Redesigning a nanobody against a YdhG-like domain-containing protein

The most distinctive feature of this site is a single lysine on a target helix, which the nanobody surrounds with side chains from all three of its binding loops and from its framework. The target is a bacterial YdhG-like domain-containing protein, and the sequence used here may be one domain of it.

Target sequence: MRRAKPAGEKPPAKKTATKKAVSKNENKTQPTAASVEAFIDGVENETRRRDSRTLLTLMKKITGEPPKMWGASMIGFGKYRYKYESGREGEFFLTGFSPRAASLSVYILPGYEDNSDLLAKLGKHKTGKSCLYINKLEDVDLGVLEKLIARSVAHMRKTYRV

Starting nanobody: QVQLQESGGGLVQPGGSLRLSCAASGSNFSGSLMGWYRQAPGKQREQVATILDDGLANYADSVKGRFTISRDNAKNTVYLQMNSLKPEDTAVYYCNALRLDRRRGPIDSWGQGTQVTVSS

The predicted pose of the binder on its target:
């Protein structure tokens, strides 16, 4: 489950396994019609709000895609399709971010494979499975972050032919 | 602050080619995310292509395979090679530089634009 949430989890890996458990499963993260601008305006912390606008501008230019809300709190750019081993298909964004109370989650979906040198130069951050946790953009080198995001997007586009 | 000047626009027949140039002056060109945008009459400005300082590029679907963005950091210049031009490519083309400032956030600089007209 599947499906569902991106923070620290692969695009919606669903747990497998449950026998015929009637699970709650159709809950996978989807783009919504909600306004990204209204969401960012509602972010109470000024630093997170300002940093969200920086990421919005940067990711829009890197991807050439409009921002969309995914779930309640993720702002995603672009879209790719993937297939579980079961044959079921899903969608997720190419890159995106989520402002949280104390940090920003910045989604680097291929992971960090050949990017250890960039991560070493990035500045203060923590790594998760599919995202970086950055308290504020002032703590990082924005040029390095830009390269990390752009290389992640290029990798995703090549892998999924989008 | 970066100042941008486009050139290379003009009238061309369908199937033809043009090369746009964007000369940058002022502060730190080499750290900027550069891009080409276009605006046709009555339409909103749309992103055509962007390029990072190390050459990694992204393209709009409508121009993939036909347009190539490139940059020469020694000359502070960005180019857009446009091949197989179509009437739908008719627009004013704008150069953009995005600089990320730690305190002010993203700062966009725009050129004045150059007209490209594709018509028989």
């Amino acid at each position: 489950m599947r499906r569902a949430k991106p923070a620290g989890e692969k695009p919606p890996a669903k747990k497998t396994a449950t026998k015929k458990a009637v699970s709650k499963n159709e809950n996978k993260t989807q783009p919504t019609a909600a306004s990204v601008e209204a969401f960012i305006d509602g972010v109470e912390n000024e630093t997170r709000r300002r940093d969200s606008r920086t990421l919005l501008t940067l990711m829009k230019k890197i991807t050439g895609e409009p921002p969309k809300m995914w779930g309640a709190s993720m702002i995603g750019f672009g879209k790719y399709r993937y297939k579980y081993e079961s044959g079921r298909e899903g969608e997720f964004f190419l890159t995106g971010f989520s402002p949280r109370a104390a940090s920003l989650s910045v989604y680097i979906l291929p992971g960090y494979e050949d990017n250890s040198d960039l991560l070493a130069k990035l500045g203060k951050h923590k790594t998760g499975k599919s995202c970086l946790y950055i308290n504020k953009l002032e703590d990082v080198d924005l040029g390095v972050l830009e390269k990390l995001i752009a290389r992640s997007v290029a990798h995703m586009r090549k892998t999924y032919r989008v | 602050q970066v100042q941008l000047q486009e050139s290379g626009g003009g009238l061309v027949q369908p199937g033809g080619s043009l090369r746009l140039s964007c000369a940058a002056s002022g502060s730190n060109f080499s750290g900027s995310l550069m891009g080409w945008y276009r605006q046709a009459p009555g339409k909103q400005r749309e992103q055509v292509a962007t390029i990072l300082d190390d050459g990694l590029a992204n393209y709009a679907d409508s121009v993939k395979g036909r347009f190539t963005i490139s940059r020469d950091n020694a000359k502070n210049t960005v180019y857009l090679q446009m091949n197989s031009l179509k009437p739908e490519d008719t627009a004013v083309y704008y150069c953009n530089a995005l600089r990320l400032d730690r305190r002010r956030g993203p700062i966009d600089s725009w050129g004045q634009g150059t007209q490209v007209t594709v018509s028989s």

Nothing here has been tested at the bench: the structures, the contacts and every verdict on binding are computed. Numbering simply runs along each chain as shown, so it does not follow an antibody scheme.

That lysine is target Lys61. In the starting model, binder Asp108 forms a salt bridge with it, Tyr37 and Asn96 hydrogen-bond to it, Leu33 and Leu98 pack against it, and Thr50 and Gln47 hydrogen-bond to its backbone. Around this center, CDR2 lies over a second helix: Leu52 and Leu56 cover target Ala150 and its neighbors, while Asp53 and Asp54 pair with target Lys147 and Arg151. Asn58 bonds to the backbone of target Ile62 and Thr63 and to Arg157. In CDR3, Leu100 packs on target Leu58 and Leu142, Pro106 on Thr54 and Thr57, and Arg102 bonds to the backbone of Glu138. One framework residue, Lys64, sits uncomfortably close to target Arg157, which has the same charge.

Each variant below is built on the best design so far, called the parent. A variant predicted to bind better becomes the new parent; otherwise the parent stands.

1. If R102Y and R104S go ahead together, the parent is expected to be much the better binder of the target. Arg102, in CDR3, hydrogen-bonds to the backbone of target Glu138, whereas Arg104 has no steady contact with the target. The variant has no reliable modelled pose, so what Tyr102 and Ser104 would touch is unknown. Losing the Arg102 bond may contribute, but the pair cannot be separated. The parent is unchanged.

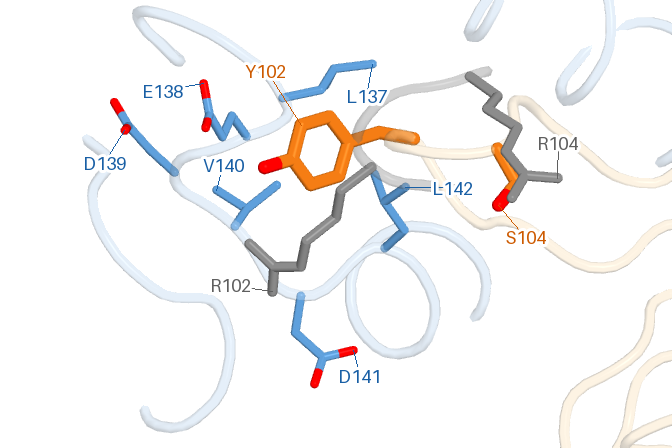
Close-up of R102Y and R104S laid onto the parent's pose, old side chains gray and new ones orange, with target Leu137, Glu138, Asp139, Val140, Asp141 and Leu142 in blue. These views use one predicted model apiece and draw its polar contacts as dashes; the text follows the consensus of the predictions, so the two can differ.

2. It seems that R102Y with I107L, when placed in the parent, is strongly unfavorable to predicted binding. The same arginine is replaced, this time alongside Ile107, a CDR3 residue with no steady target contact. Isoleucine and leucine are both greasy and equal in size, so the second mutation looks mild on paper. Without a trustworthy pose for the variant, the contacts do not explain so large a drop. Neither mutation is kept.

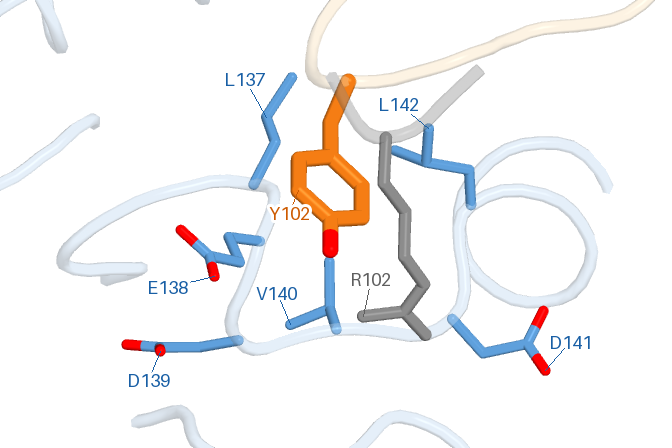
Close-up of R102Y near target Leu137, Glu138, Asp139, Val140, Asp141 and Leu142.

3. Mutations P106Q and D108N; predicted binding call: greatly weakened relative to the parent. Both residues sit late in CDR3. Pro106 packs on target Thr54 and Thr57, and Asp108 holds Lys61 through a salt bridge. Asparagine is close to aspartate in size but carries no charge, so a weaker hold on the lysine is a plausible part of the loss. The new contacts cannot be read with confidence, and P106Q may matter as well. The parent stands.

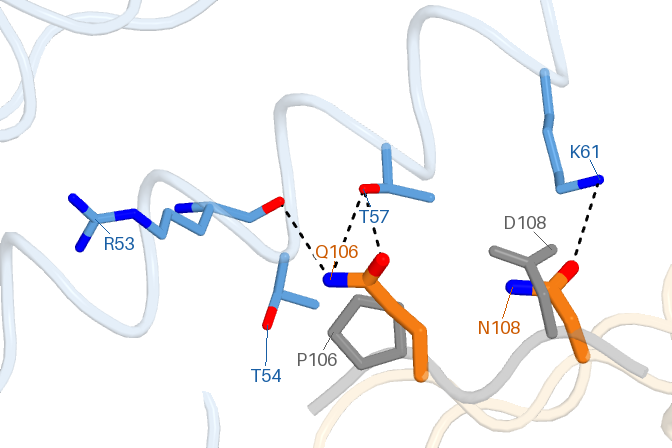
Close-up of P106Q and D108N near target Arg53, Thr54, Thr57 and Lys61.

4. With L33I, R102Y and P106A, the binder is predicted to hold the target far less firmly. In the parent, Leu33 of CDR1 packs on Lys61, Arg102 bonds to the backbone of Glu138, and Pro106 rests on Thr54 and Thr57. The replacements have no dependable placement on the target. All three mutations are modest in hydrophobic character or size except R102Y, which trades a charge for an aromatic ring, and nothing here shows which one does the damage. All three are dropped.

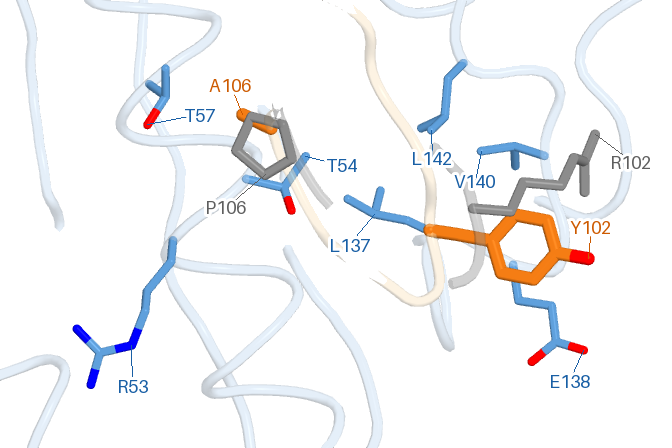
Close-up of R102Y and P106A near target Arg53, Thr54, Thr57, Leu137, Glu138, Val140 and Leu142.

5. With L56F, R102A and G105Q, binding comes out much weaker than for the parent, by prediction. Leu56, in CDR2, packs on target Ala150, Arg151 and Ala154; Arg102 makes its backbone bond to Glu138; Gly105 only grazes Thr54. The variant's own contacts are not resolved. Alanine at 102 is too short and nonpolar to replace the arginine's hydrogen bond, which may be one source of the loss, though the other two mutations could share the blame. The parent carries on unaltered.

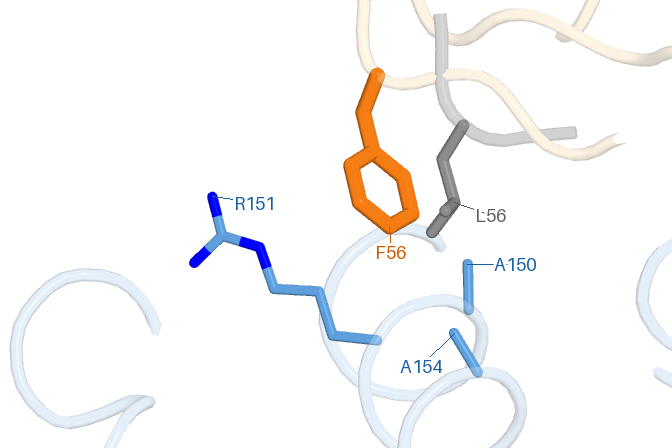
Close-up of L56F near target Ala150, Arg151 and Ala154.

6. If D53E, L98P and D108F go ahead, the parent is predicted to be the better binder by a wide margin. Asp53 pairs with target Lys147, Leu98 packs on Thr57, Leu58 and Lys61, and Asp108 pairs with Lys61. Glutamate would keep the charge at 53, but phenylalanine at 108 has none to offer the lysine, a likely cost. The model does not settle on a pose, so the effects of the three cannot be divided. None is adopted.

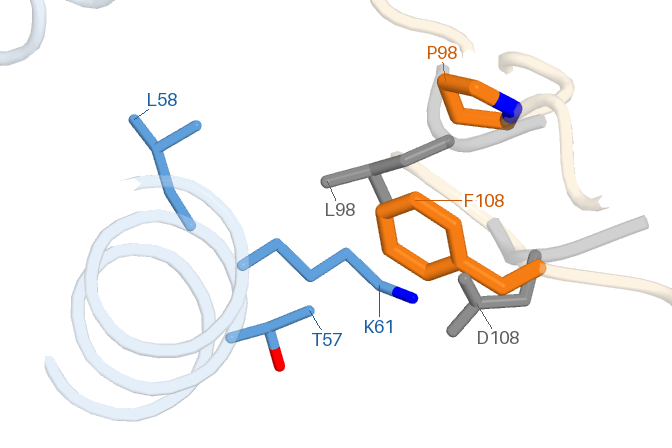
Close-up of L98P and D108F laid onto the parent's pose, near target Thr57, Leu58 and Lys61.

7. It seems that G31R, L33N and D53P, placed together in the parent, are strongly unfavorable to binding in the model. Gly31 lightly brushes target Glu146, Leu33 packs on Lys61, and Asp53 forms the salt bridge with Lys147. Proline is uncharged, so that salt bridge cannot form, and this probably hurts. An arginine near Glu146 might look attractive on charge, but the variant has no settled pose in which to judge it. The parent is retained.

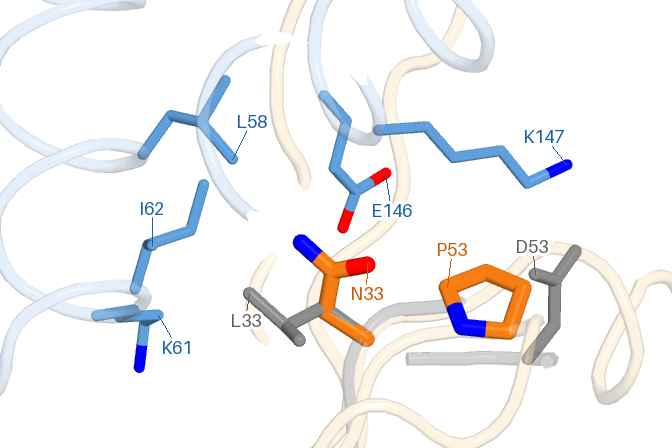
Close-up of L33N and D53P laid onto the parent's pose, near target Leu58, Lys61, Ile62, Glu146 and Lys147.

8. Mutations L100M and R102M; predicted binding call: heavily weakened relative to the parent. Leu100 packs on target Leu58 and Leu142, and Arg102 bonds to the backbone of Glu138. Methionine is hydrophobic like leucine, so the change at 100 seems gentle; at 102 it removes a positive charge. Since the modelled variant has no convincing placement, the contacts leave the size of the fall unexplained. Neither methionine is carried forward.

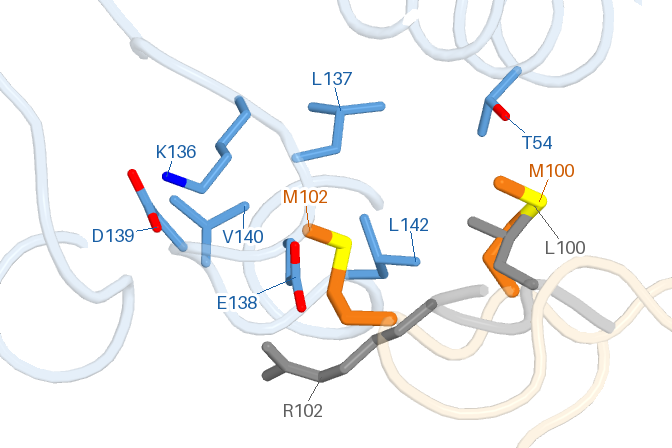
Close-up of L100M and R102M laid onto the parent's pose, near target Thr54, Lys136, Leu137, Glu138, Asp139, Val140 and Leu142.

9. With D54Y and G105N, the binder is expected to hold the target much less firmly. Asp54, in CDR2, forms a salt bridge with target Arg151, while Gly105 makes only glancing contact with Thr54. Tyrosine is neutral, so the charge pairing with Arg151 is lost, which may well account for part of the drop. No reliable new interface is available to test that idea, or to clear G105N. The parent remains in place.

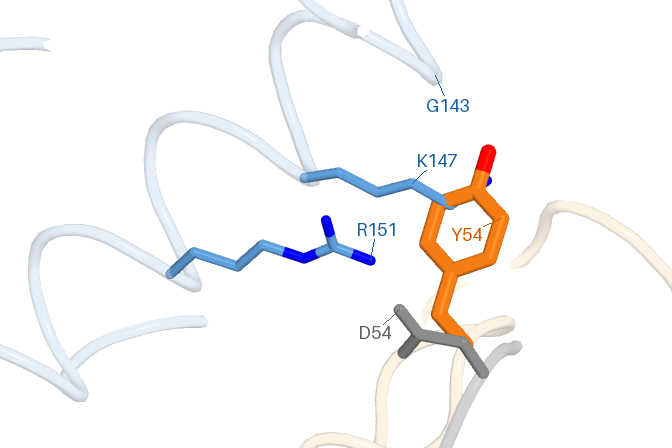
Close-up of D54Y laid onto the parent's pose, near target Gly143, Lys147 and Arg151.

10. With L33Y, T50D and N58H, binding comes out far weaker than for the parent, again by prediction. These positions line the Lys61 end of the site: Leu33 packs on the lysine, Thr50 bonds to its backbone, and Asn58 bonds to the backbone of Ile62 and Thr63 and to Arg157. An aspartate at 50 would bring negative charge toward a lysine, so charge alone does not account for the result. The variant's contacts are too uncertain to say more. The parent is kept.

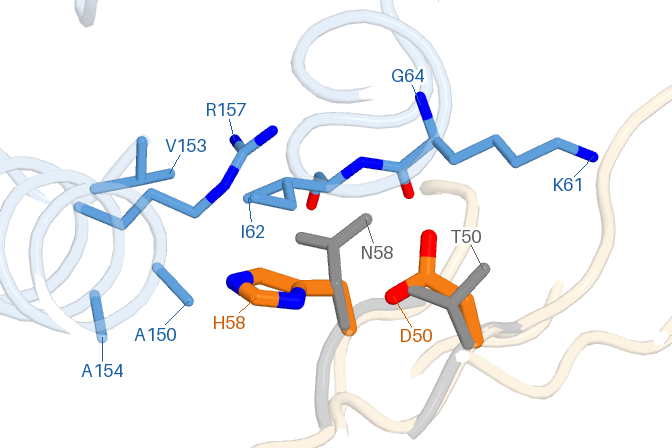
Close-up of T50D and N58H laid onto the parent's pose, near target Lys61, Ile62, Gly64, Ala150, Val153, Ala154 and Arg157.

11. If L33M, L52I and D101G go ahead, the parent is predicted to be outperformed by a wide margin. Leu33 packs on Lys61 alone; Met33 packs on Lys61, Ile62 and Glu146. Ile52 covers the same Glu146, Lys147 and Ala150 as the leucine did, and residue 101 barely meets Leu142 either way. Nearby, Asn58 now packs on Ile62 but gives up its bond to that residue's backbone. Methionine's longer side chain plausibly helps by covering more of the target, although the three mutations are not tested apart. All three enter the new parent.

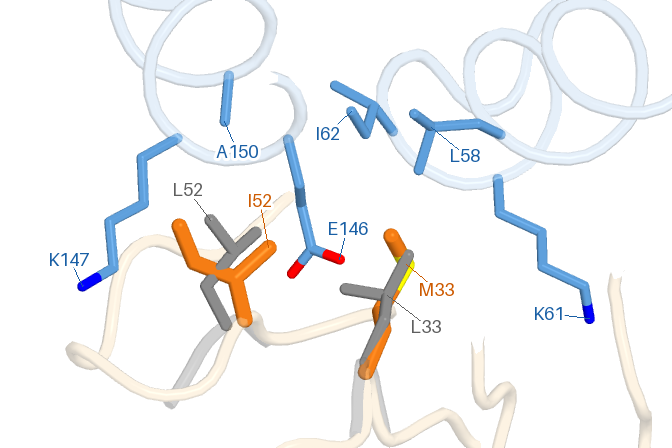
Close-up of L33M and L52I near target Leu58, Lys61, Ile62, Glu146, Lys147 and Ala150.

12. It seems that M33L, I52L and D53S, placed in the new parent, are strongly unfavorable to predicted binding. The first two restore the starting residues; the third is new. Met33 spans Lys61, Ile62 and Glu146, Ile52 packs on Glu146, Lys147 and Ala150, and Asp53 now only skims Lys147. Leucine's shorter side chain may surrender some of methionine's reach, but D53S also removes a negative charge near a lysine. With no firm pose, the shares stay unknown. Met33, Ile52 and Asp53 all stay.

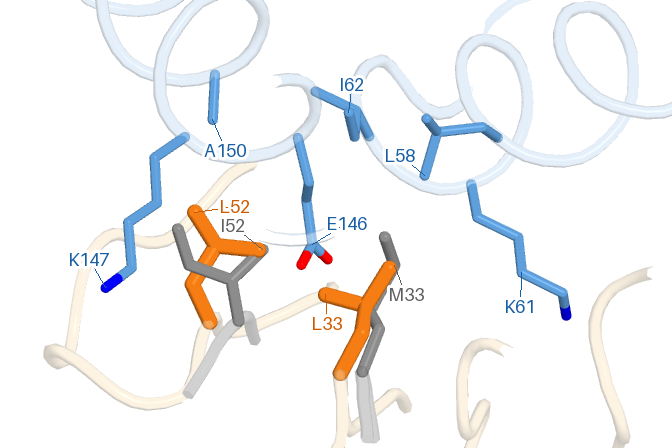
Close-up of M33L and I52L near target Leu58, Lys61, Ile62, Glu146, Lys147 and Ala150.

13. Mutations D53P and D108Y; predicted binding call: severely weakened relative to the parent. Asp53 makes slight contact with Lys147, and Asp108 keeps its salt bridge with Lys61. Tyrosine lacks the negative charge that pairs with the lysine, so the loss at 108 is a reasonable suspect. The variant's position on the target is not predicted clearly, and D53P cannot be excused. Both aspartates remain in the parent.

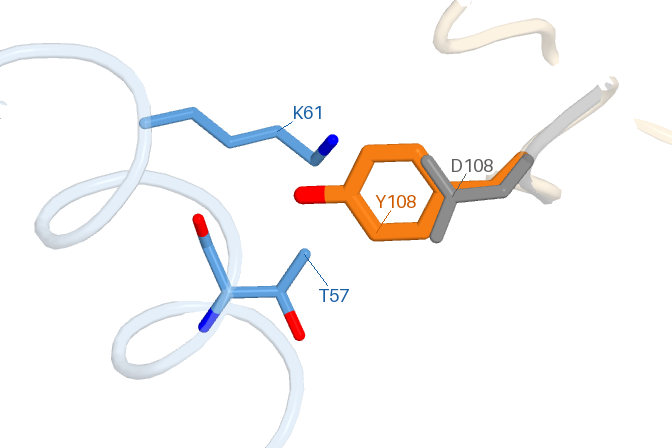
Close-up of D108Y laid onto the parent's pose, near target Thr57 and Lys61.

14. With R102Y and P106A, the binder is predicted to hold the target far more firmly. In this parent, Arg102 has no steady target contact. Tyr102 packs on Leu137, Glu138 and Leu142 and hydrogen-bonds to the backbone of Val140. Ala106 keeps the packing on Thr57 but loses Thr54. A large aromatic side chain that can also hydrogen-bond plausibly suits this mixed patch. The same pair fared badly earlier, in the starting background and beside L33I, so its benefit appears to depend on the surroundings. Both mutations join the parent.

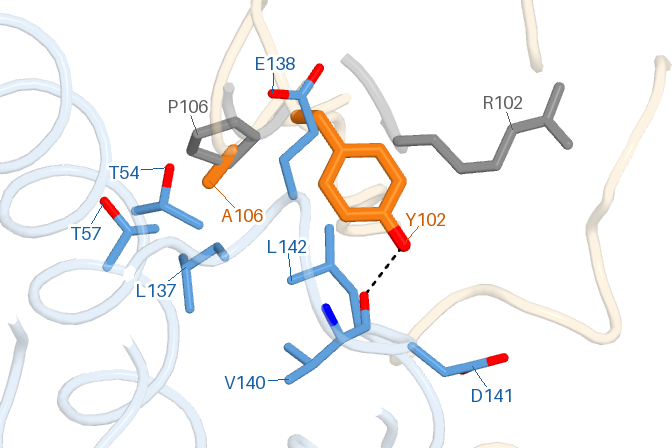
Close-up of R102Y and P106A near target Thr54, Thr57, Leu137, Glu138, Val140, Asp141 and Leu142.

15. With L98T and G101V, binding comes out about equal to the parent, as far as the model can tell. Leu98 packs on Thr57 and Lys61. Thr98 still packs on Lys61 and adds a hydrogen bond to it, but no longer covers Thr57. Val101, like the glycine, hardly meets Leu142. The polar contact may offset the lost packing at 98. With no predicted gain, the parent keeps Leu98 and Gly101.

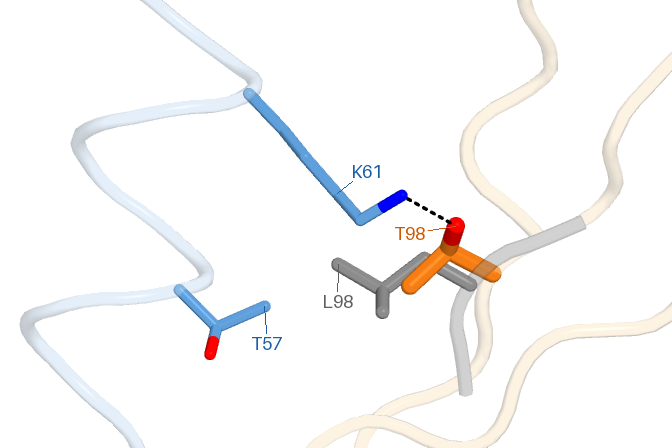
Close-up of L98T near target Thr57 and Lys61.

16. If I52L, Y102I and D108N go ahead, the parent is expected to be the better binder by a large margin. Here the new contacts are visible. Leu52 packs just as Ile52 did. Ile102 keeps Glu138 and Leu142 but loses Leu137 and the bond to the Val140 backbone, which its nonpolar side chain cannot make. Asn108 replaces the salt bridge to Lys61 with a hydrogen bond. Leu98 gains packing on Leu58, yet Thr50 drops its bond to the Lys61 backbone, and Asn58 loses its packing on Ile62 and its bond to the Thr63 backbone. The losses at 102 and 108 probably both count, though they are not separated. The parent is unchanged.

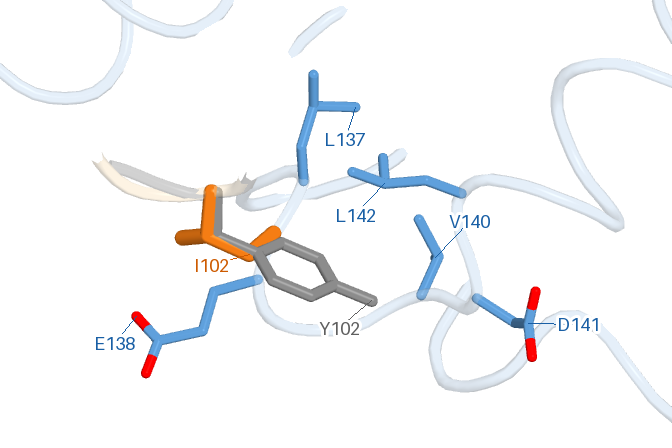
Close-up of Y102I near target Leu137, Glu138, Val140, Asp141 and Leu142.

17. It seems that T50A, L56Y and G101L, when placed in the parent, are strongly unfavorable to binding, on the model's account. Thr50 packs on Lys61 and bonds to its backbone, Leu56 packs on Ala150, Arg151 and Ala154, and Gly101 just reaches Leu142. Alanine's side chain cannot hydrogen-bond, so Thr50's hold on the Lys61 backbone would go, a likely penalty. The unresolved pose leaves the roles of L56Y and G101L open. All three original residues are kept.

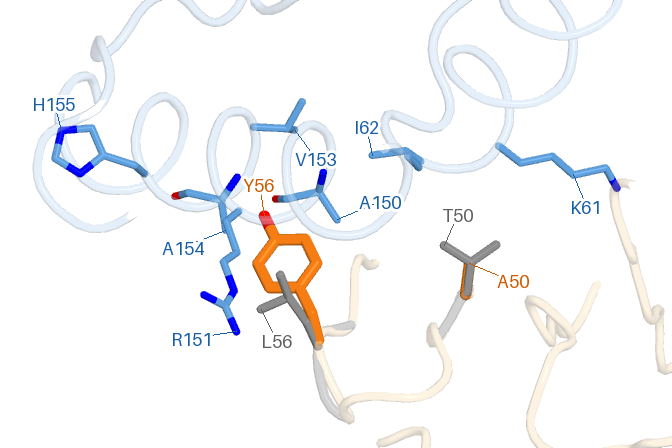
Close-up of T50A and L56Y laid onto the parent's pose, near target Lys61, Ile62, Ala150, Arg151, Val153, Ala154 and His155.

18. Mutations T50I, N58Y and L98Y; predicted binding call: substantially weakened relative to the parent. Ile50 packs on Ile62 but loses both the packing on Lys61 and the bond to its backbone. Tyr58 keeps its bond to Arg157 and packs on it, but abandons Ile62 and Thr63. Tyr98 covers Thr57, Leu58 and Lys61, more than the leucine did. Leu100 picks up Thr54, while Tyr37 loses its bond to Lys61, Gln47 its packing there, and Ile52 its packing on Glu146. The added bulk may disturb the arrangement around Lys61. The parent stands.

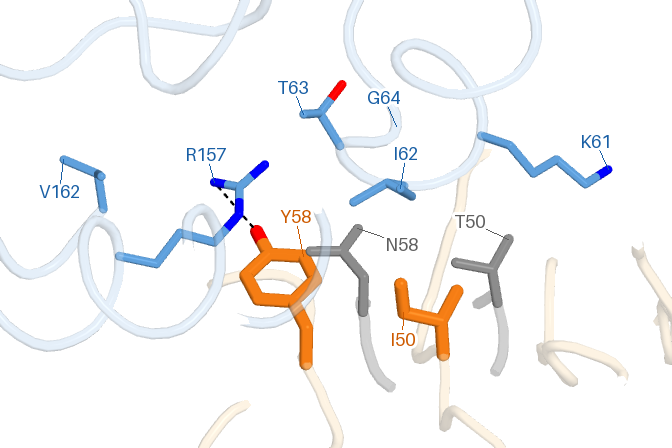
Close-up of T50I and N58Y near target Lys61, Ile62, Thr63, Gly64, Arg157 and Val162.

The overall best is therefore the starting nanobody with L33M, L52I, D101G, R102Y and P106A, predicted to bind far better than the start.

Final nanobody: QVQLQESGGGLVQPGGSLRLSCAASGSNFSGSMMGWYRQAPGKQREQVATIIDDGLANYADSVKGRFTISRDNAKNTVYLQMNSLKPEDTAVYYCNALRLGYRRGAIDSWGQGTQVTVSS

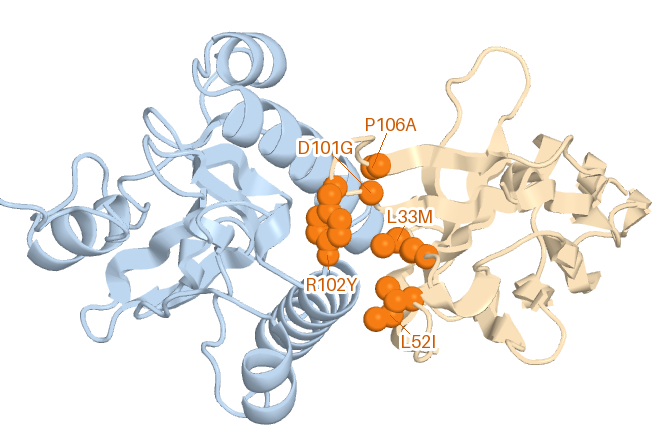
The whole final complex, target pale blue and binder pale orange, with the side chains that differ from the start shown as orange spheres.

What does this target want from a binder? Above all, the predictions favor a close enclosure of target Lys61. Asp108 should stay negatively charged: asparagine, phenylalanine and tyrosine all appear in much weaker variants, though never alone. Thr50 looks best as a small side chain that can hydrogen-bond to the Lys61 backbone, since aspartate, alanine and isoleucine each feature in losing combinations. At 33, a long, flexible hydrophobic side chain is favored, with methionine reaching Lys61, Ile62 and Glu146 together. Position 98 is more forgiving, as threonine there, paired with G101V, leaves predicted binding about level.

Over the second helix, the model favors aspartate at 53 and 54, facing Lys147 and Arg151, and a medium-sized hydrophobic residue at 52 and 56. Leucine at 56 is safer than the aromatic rings tried. Asn58 is best left alone, because it serves Ile62, Thr63 and Arg157 at once.

At the Leu137 to Leu142 edge, an aromatic side chain with a polar group, Tyr102, is favored, but only in the background that already holds Met33, Ile52 and Gly101, and only shown together with Ala106. What to avoid is removing negative charge near the target's lysines and arginine, or crowding the Lys61 pocket with bulk. Since nearly every mutation was made in company, these are leanings to test one at a time, not settled rules.